# Mutational steps in an antibody Fv designed against a Clostridium HPt domain-containing protein

Target, an HPt domain-containing protein from Clostridium: MNITEKDLVVEVKEKYRDLVPIFLNARLSDVEKLEVAVEFSDFETVGLIGHSIHGAGGSYGFQFASKLGEELEAAAARENSTEIIAIINSLREYLASVKVTYID

Starting Fv, numbered sequentially along each chain: VH: EVQLVESGGGLVQPGGSLRLSCAASGYTFSDYLMNWVRQAPGKGLEWVGWIYTGGGKPTYAADFKRRFTFSLDTSKSTAYLQMNSLRAEDTAVYYCAKKNQYYYSYSIGFAVWGQGTLVTVSS VL: DIQLTQSPSSLSASVGDRVTITCSASQDISRWLNWYQQKPGKAPKVLIYFANRLQSGVPSRFSGSGSGTDFTLTISSLQPEDFATYYCQQAYLARRTFGQGTKVEIK

The two are predicted to dock like this:
Amino acid sequence: MNITEKDLVVEVKEKYRDLVPIFLNARLSDVEKLEVAVEFSDFETVGLIGHSIHGAGGSYGFQFASKLGEELEAAAARENSTEIIAIINSLREYLASVKVTYID
Amino acid sequence: EVQLVESGGGLVQPGGSLRLSCAASGYTFSDYLMNWVRQAPGKGLEWVGWIYTGGGKPTYAADFKRRFTFSLDTSKSTAYLQMNSLRAEDTAVYYCAKKNQYYYSYSIGFAVWGQGTLVTVSS
Amino acid sequence: DIQLTQSPSSLSASVGDRVTITCSASQDISRWLNWYQQKPGKAPKVLIYFANRLQSGVPSRFSGSGSGTDFTLTISSLQPEDFATYYCQQAYLARRTFGQGTKVEIK
């Protein structure tokens, strides 16, 4: 999945500034859990984490992260480790590149 | 401040055992990979493996799987490396290392390292 | 496992020189290549991550390039504090591997 420049910018109201690091740090933890799960071929856990990222990403307006979560669920159902590794790496790049701008 | 501090190094005879500690502070210890890296005197860096601090699942580089064991004490935010059947070639400085935990200061590389602890295996 | 080969193993250079170090991977690792600097008696310090991104606090004279299997670290104008050993590391897999290192010595 290709990351576009618009995917990398998320606008958040200033009063919610303190929630953004909590949300994003939880996604950094998810990356580590995914790396463990794929190493041990734990596709059930990959699917569960993918589902969680899909929901949380959508709820917080991080649409590209949400799409990657959906893709993780699908790749886990196919039990395709190579595909899962590629999606994990897309998530890592996204988290390293996403910019949050604050409005109001 | 995120910090890692190794300890437990020393002189040991071949065939002996030693347990190294990596005490972590300044962040939530659980749910991250803790890496062990060693460096023999005058030689390069060698990845030993990692342990997942949220469940204790370890992964080792092939050469270490039989003789080295990772473990955790989460109540002390500490990772351990148990080394058994030590050989002269295990003489090295041993580091623990991890990626940065905070989004705004993220790193894909190992941004946090301890100072290292020296293990010398000699008769 | 993914093998990384650095070249050269060592080099001698003067302050102000442009220094180039290469790293070759045994398979395509995309841009998942990091560079570390290590001074004697110290832990390694990450300089470059994701092939070409400068770690915070690292001087702009350091730069990285490459993708796939071939990567380069460049120091545009060598400074006295840059005499060190440099390592590449692949991060494509959670099972990390390091190159053998390149020692940069003062001439």

All structures and binding outcomes were computed, and none was tested experimentally.

Step 1. VH T59H, compared with the starting template, was predicted to preserve affinity for the target. In CDR-H2, VH Thr59 had packed against target Glu39. Histidine kept this contact and added a hydrogen bond, while the salt bridge between VL Arg31 and target Glu93 disappeared. The gain and loss may have cancelled, and the template was unchanged.

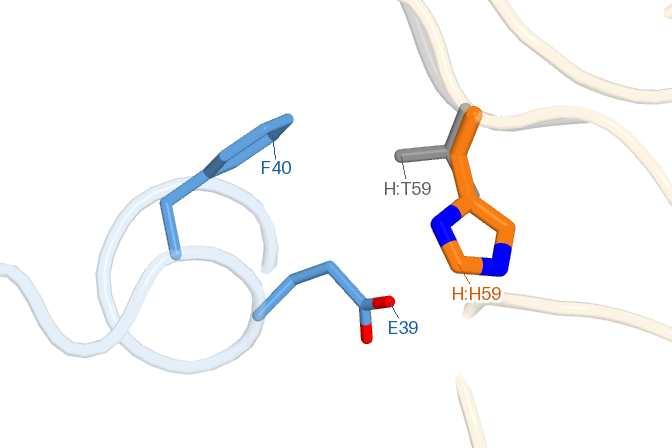
VH T59H near target Glu39 and Phe40, with the old side chain in gray, the new one in orange and target residues in blue. Only one of the repeated predictions is pictured each time, with dashes for its possible hydrogen bonds; the description keeps to bonds found in a majority of the models.

Step 2. Variant VH L33W showed a predicted loss in affinity. In CDR-H1, VH Leu33 had packed against target Glu32 and hydrogen-bonded to it through the backbone. Tryptophan gave up both interactions and rested on target Val36 instead. VH Trp50 also lost contact with target Glu39, and VL Arg31 with target Glu93. The indole was probably too bulky for this site, and the mutation was discarded.

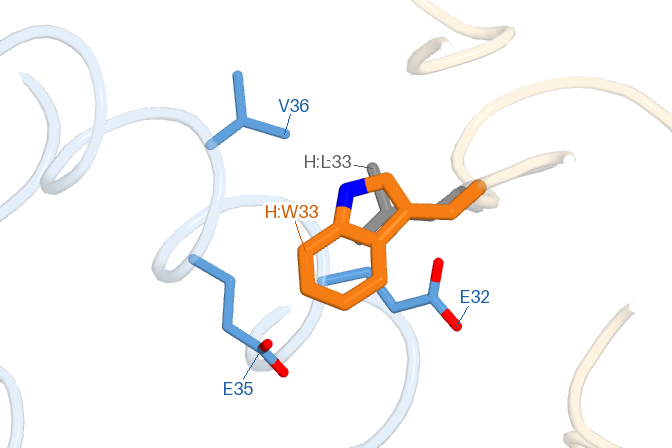
VH L33W beside target Glu32, Glu35 and Val36.

Step 3. With VH Y102D + VL R53K, the Fv was predicted to be a tighter partner for the target. VH residue 102, in CDR-H3, only grazed target Asn25 and Leu28, whether tyrosine or aspartate. In CDR-L2, VL Lys53 retained the arginine's positive charge and its hydrogen bond to target Ser97. These unchanged contacts did not explain the gain, and neither mutation could be credited alone. Both entered the template.

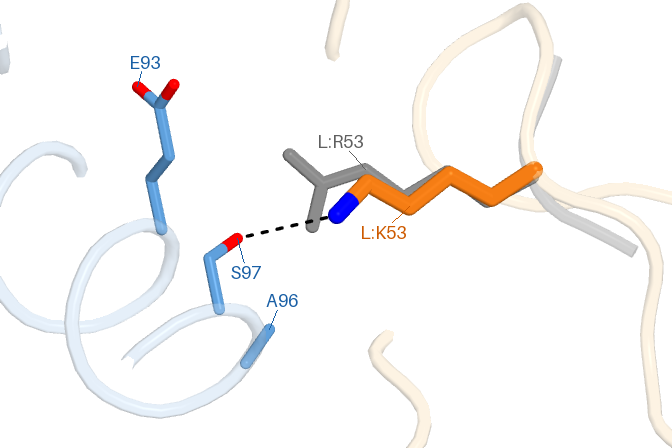
VL R53K near target Glu93, Ala96 and Ser97.

Step 4. VH K57Q + VL L93Q loosened the modelled hold on the target. In CDR-H2, VH Gln57 packed against target Val36 and Phe40 as the lysine had. In CDR-L3, VL Gln93 lost the leucine's contact with target Ile85. Its neighbours also let go, VL Tyr92 of target Ile85 and Asn89, and VL Ala94 of target Glu35, although VH Tyr104 gained contact with target Pro21. A polar amide facing isoleucine may have unsettled CDR-L3, but the mutations were not separated. Neither was kept.

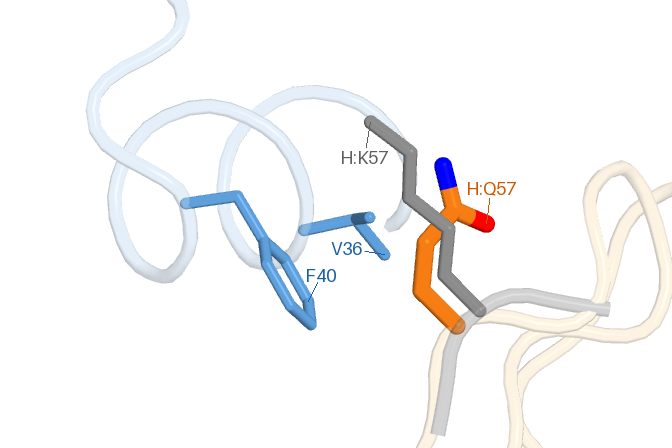
VH K57Q against target Val36 and Phe40.

Step 5. Predicted binding under VH T59V + VL R95G was preserved. VH Val59, similar in shape to threonine, still packed against target Glu39, whereas glycine in CDR-L3 removed the salt bridge from VL Arg95 to that residue. Elsewhere, VH Lys99 gained packing on target Glu32 and no longer lay close to the like-charged target Arg92, and VH Tyr104 met target Pro21. VH Trp50 and VL Tyr92 lost packing on target Glu39 and Ile85, respectively. The salt bridge thus seemed dispensable in this background, and the template stood.

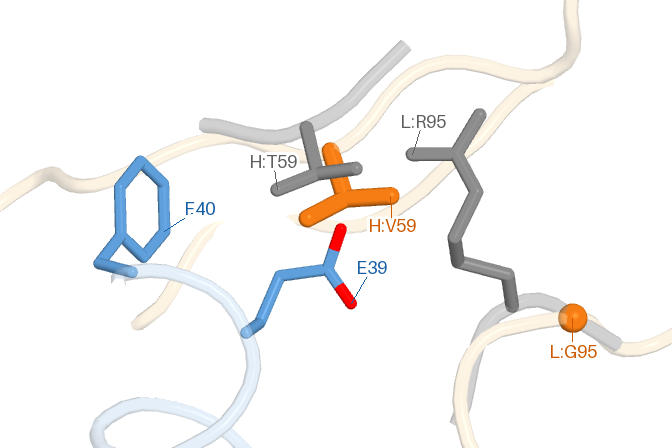
VH T59V + VL R95G near target Glu39 and Phe40.

Step 6. The Fv carrying VH L33K + VH N100E + VL R96P outperformed the template in predicted binding. VH Lys33 kept the backbone hydrogen bond to target Glu32, formed salt bridges with target Glu32 and Glu35, and packed against target Val36. Lysine suited this surface chemically, offering hydrocarbon to the valine and a positive tip to the glutamates. In CDR-L3, proline removed the charge that VL Arg96 had held near target Arg92, plausibly relieving repulsion. VH residue 100, in CDR-H3, had no stable target contact before or after. VH Thr59 also gained a hydrogen bond to target Glu39, and VH Tyr104 packed on target Pro21. The individual contributions were unresolved, and all three mutations were carried forward.

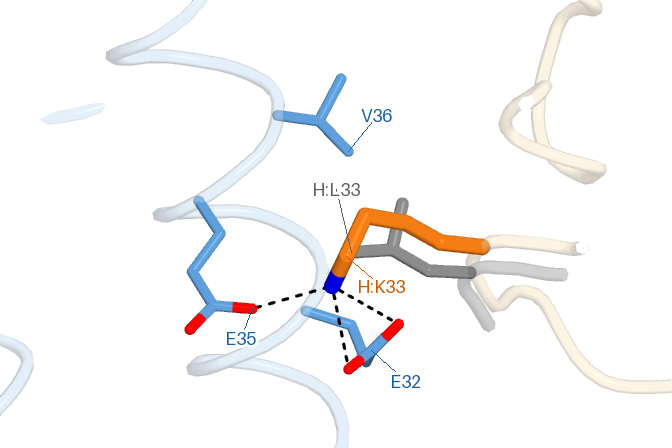
VH L33K beside target Glu32, Glu35 and Val36.

Step 7. VH Y106V + VL R95E was predicted to reduce affinity sharply relative to the template. No reliable complex was obtained, so only the former contacts could be read. VH Tyr106, in CDR-H3, had packed against target Leu28 and Ala96, and VL Arg95 had formed a salt bridge with target Glu39. Valine may have been too short to replace the ring, and glutamate would have faced a like charge, a harsher change than the glycine of step 5. The pair was dropped.

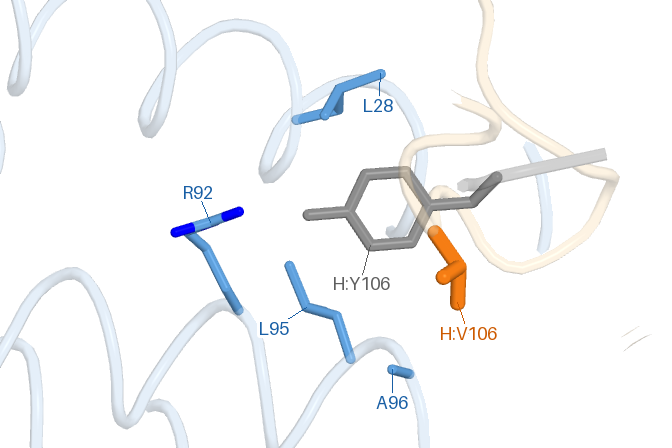
VH Y106V near target Leu28, Arg92, Leu95 and Ala96.

Step 8. Variant VH K33T + VH Q101W + VH D102N gave a loss in computed affinity. VH Thr33 hydrogen-bonded to target Glu32 but lacked the lysine's salt bridges and its contact with target Val36. In CDR-H3, VH residue 101 moved from target Glu32 to Leu28 and Val31 on becoming tryptophan, while VH Asn102 remained as peripheral as the aspartate. VH Thr59 lost its hydrogen bond to target Glu39. Removing the positive charge was a plausible cause, though the tryptophan may have contributed. The template was retained.

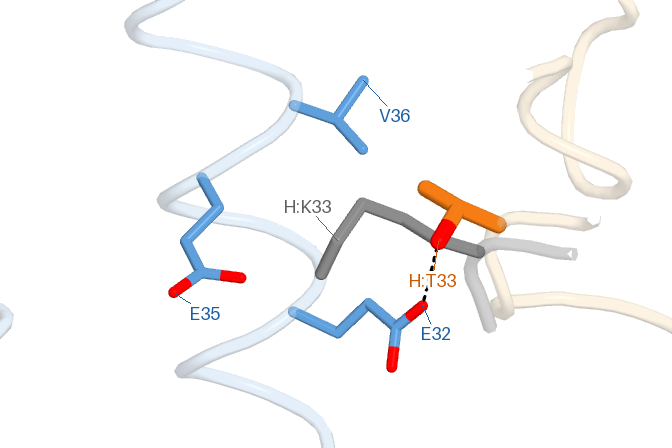
VH K33T beside target Glu32, Glu35 and Val36.

Step 9. With VL W32S, the Fv was expected to be a tighter partner for the target. In CDR-L1, VL Trp32 had packed against target Asn89, Arg92 and Glu93, and serine replaced this packing with a hydrogen bond to Asn89. Around it, VL Arg31 formed a salt bridge with target Glu93, VL Phe50 packed on target Arg92, and VL Lys53 on target Ala96. Removing the large ring appeared to let neighbouring residues settle against this helix. The variant became the template.

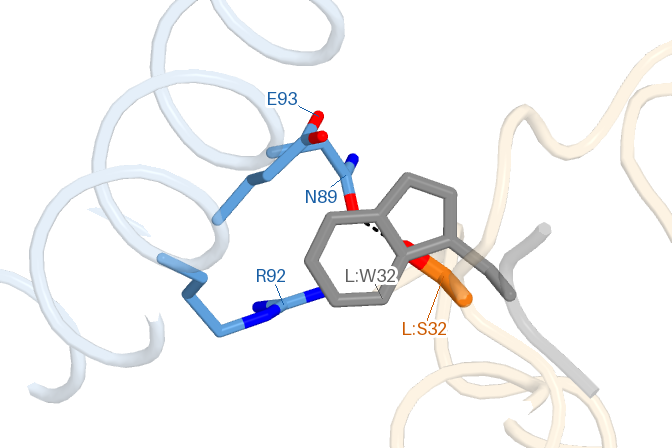
VL W32S near target Asn89, Arg92 and Glu93.

Step 10. VH Y52W + VL K53W weakened the predicted hold on the target. In CDR-H2, VH Tyr52 had touched only target Val36, and tryptophan extended this to target Glu32 and Lys33. VL Trp53 packed against target Ala96 as the lysine had. The broader contact did not account for the decline, although the added bulk or the loss of a positive charge might have mattered. Neither mutation was adopted.

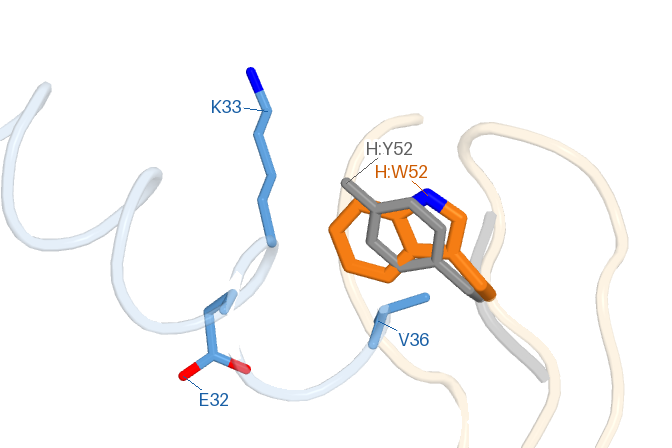
VH Y52W against target Glu32, Lys33 and Val36.

Step 11. Modelled binding under VH Y52F + VH Y104F was essentially unchanged. VH Phe52 kept the contact with target Val36, suggesting that the ring sufficed without its hydroxyl. In CDR-H3, VH Phe104 lost the tyrosine's packing on target Pro21, which therefore appeared to contribute little. The template kept both tyrosines.

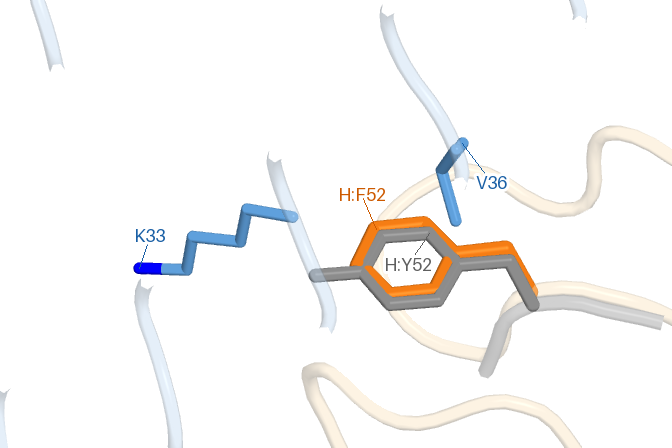
VH Y52F near target Lys33 and Val36.

Step 12. The Fv carrying VL S32G fell far below the template in predicted binding. It could not be placed on the target with confidence. Glycine lacked the hydroxyl available to VL Ser32 for hydrogen bonding to target Asn89, but the original tryptophan had supported a complex without that bond. The likelier reading was that this position needed some side chain, either to contact the target or to restrain CDR-L1. Serine was retained.

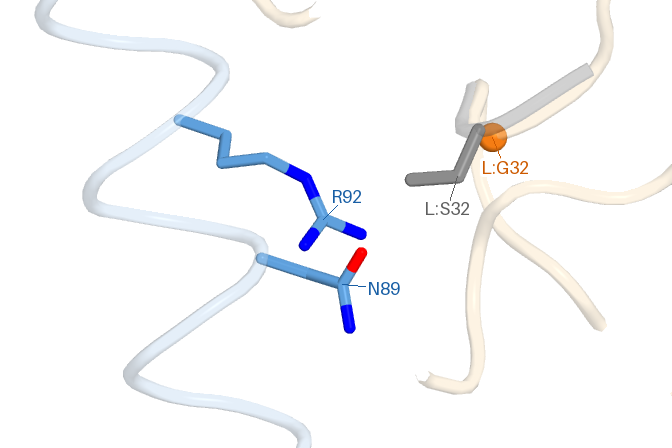
VL S32G, laid onto the template's pose, near target Asn89 and Arg92.

Step 13. VH Q101W + VH Y103F + VL L93S was predicted to lower affinity greatly. No dependable binding geometry emerged. In the template, VH Gln101 had only brushed target Asn25 and Leu28. VH Tyr103, in CDR-H3, had packed against target Leu24, Leu28 and Leu95, with hydrogen bonds from its backbone to Asn25 and from its side chain to the Leu95 backbone. VL Leu93 had covered target Ile85. As in steps 4 and 8, a polar VL residue 93 and tryptophan at VH 101 accompanied a decline, but neither was isolated. All three mutations were discarded.

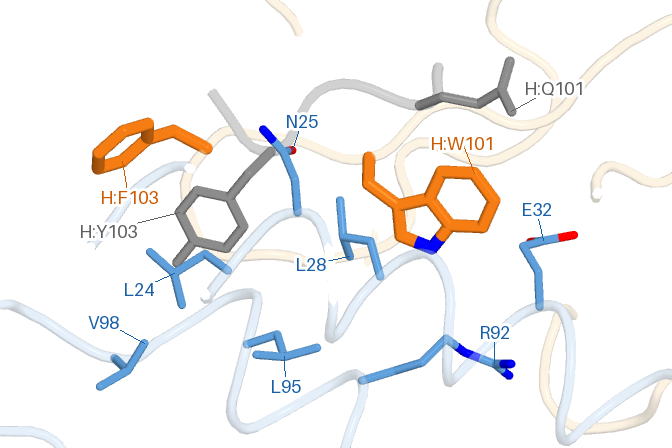
VH Q101W + VH Y103F, laid onto the template's pose, near target Leu24, Asn25, Leu28, Glu32, Arg92, Leu95 and Val98.

Step 14. Variant VL K53V + VL R95G showed a large predicted loss in affinity. VL Val53 lost the lysine's contact with target Ala96, and VL Gly95 lost the arginine's packing and salt bridge with target Glu39. Because VL R95G had been tolerated in step 5, the valine or the combined removal of positive charges was suspected, although the template had changed since then. The pair was not kept.

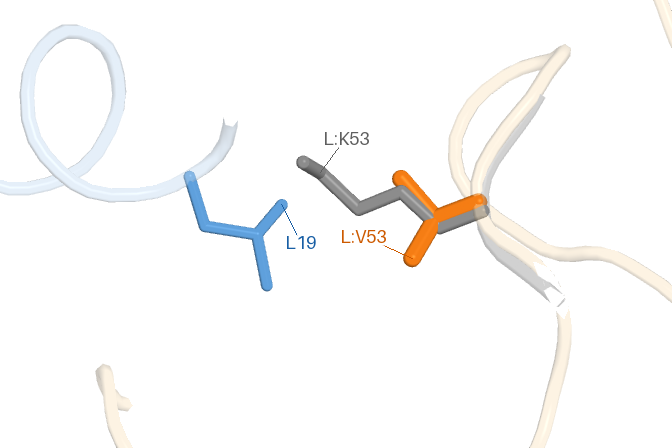
VL K53V near target Leu19, with the template Fv laid onto the variant's pose.

Step 15. With VH Y103F alone, the Fv was predicted to be about as tight a partner as the template. Phenylalanine lost the hydrogen bond to the target Leu95 backbone and exchanged contact with target Leu28 for Val98. It kept the packing on target Leu24 and Leu95 and the backbone hydrogen bond to target Asn25. The ring therefore seemed more important than the hydroxyl, and this mutation alone did not explain step 13. The template was unchanged.

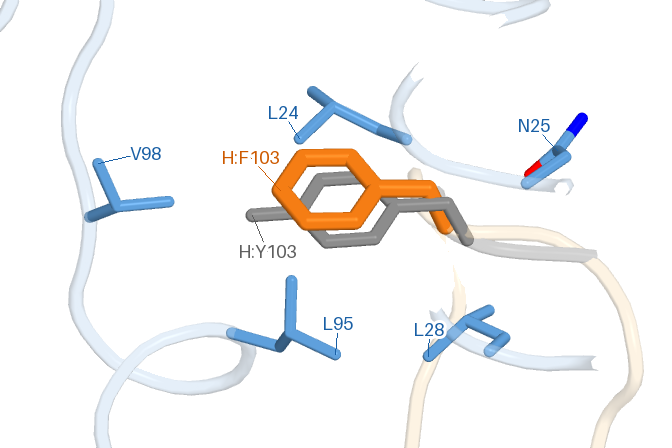
VH Y103F among target Leu24, Asn25, Leu28, Leu95 and Val98.

Step 16. VH Q101L + VL S32L left the computed hold on the target neither tighter nor looser. VH Leu101 packed against target Leu28 and Glu32, where glutamine had been marginal, and VH Asp102 gained a hydrogen bond to target Asn25. VH Tyr103, however, lost its contacts with target Leu28 and Leu95. VL Leu32 packed against target Asn89 in place of the serine's hydrogen bond, suggesting that a mid-sized side chain could also serve there. Neither mutation was carried forward.

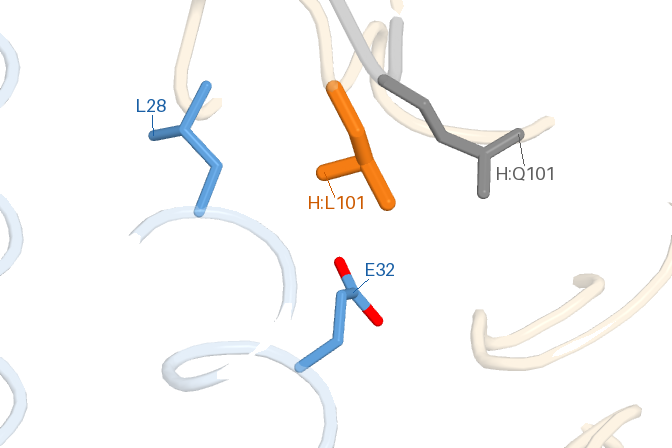
VH Q101L against target Leu28 and Glu32.

Step 17. Predicted binding under VH Y52Q + VH Q101E + VL F50I was severely impaired. The complex was too uncertain for new contacts to be assigned. The mutations removed the rings of VH Tyr52, on target Val36, and of VL Phe50, in CDR-L2, on target Arg92 and Glu93. They also introduced a negative charge at VH 101, a position that had earlier touched target Glu32. Any of these changes could have contributed, and the template stood.

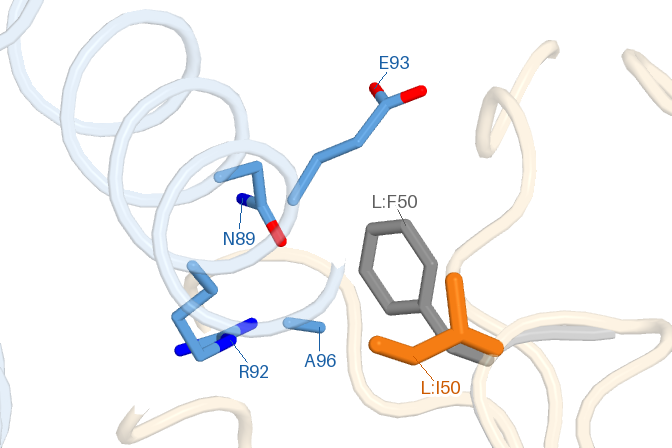
VL F50I, laid onto the template's pose, near target Asn89, Arg92, Glu93 and Ala96.

The best design was that of step 9, carrying VH L33K + N100E + Y102D and VL W32S + R53K + R96P. It had a confidently modelled interface and was predicted to bind far better than the starting Fv.

Final Fv: VH: EVQLVESGGGLVQPGGSLRLSCAASGYTFSDYKMNWVRQAPGKGLEWVGWIYTGGGKPTYAADFKRRFTFSLDTSKSTAYLQMNSLRAEDTAVYYCAKKEQDYYSYSIGFAVWGQGTLVTVSS VL: DIQLTQSPSSLSASVGDRVTITCSASQDISRSLNWYQQKPGKAPKVLIYFANKLQSGVPSRFSGSGSGTDFTLTISSLQPEDFATYYCQQAYLARPTFGQGTKVEIK

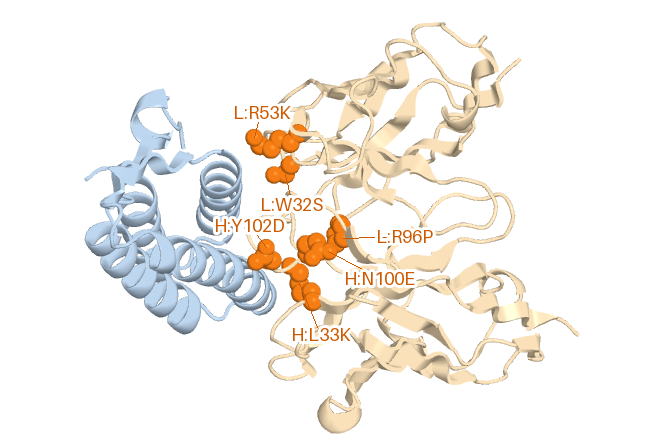
The final complex, with the target in pale blue, the Fv in pale orange and side chains differing from the start as orange spheres.

Overall, the predictions favored positive charge facing the target's glutamates: VH Lys33 and Lys99 at Glu32 and Glu35, VL Arg31 at Glu93, and, less decisively, VL Arg95 at Glu39. Nonpolar contact came from VH Trp50 and an aromatic VH residue 52 at target Val36, VH Tyr103 or Phe103 at target Leu24 and Leu95, VH Tyr106 at target Leu28, and VL Leu93 at target Ile85. Around target Asn89 and Arg92, the favored arrangement combined VL Phe50, backbone hydrogen bonds from VL Ala91 and Tyr92, an uncharged VL residue 96, and a small or mid-sized side chain at VL 32. VH 59 tolerated substitution, and the hydroxyls of VH 52, 103 and 104 appeared optional.

The clearest changes to avoid were tryptophan at VH 33 and tryptophan or glycine at VL 32. On weaker evidence from combined mutations, the predictions also disfavored acidic residues near the target's glutamates, polar residues at VL 93, tryptophan at VH 101, tryptophan or valine at VL 53, and loss of the rings at VH 52, VH 106 and VL 50.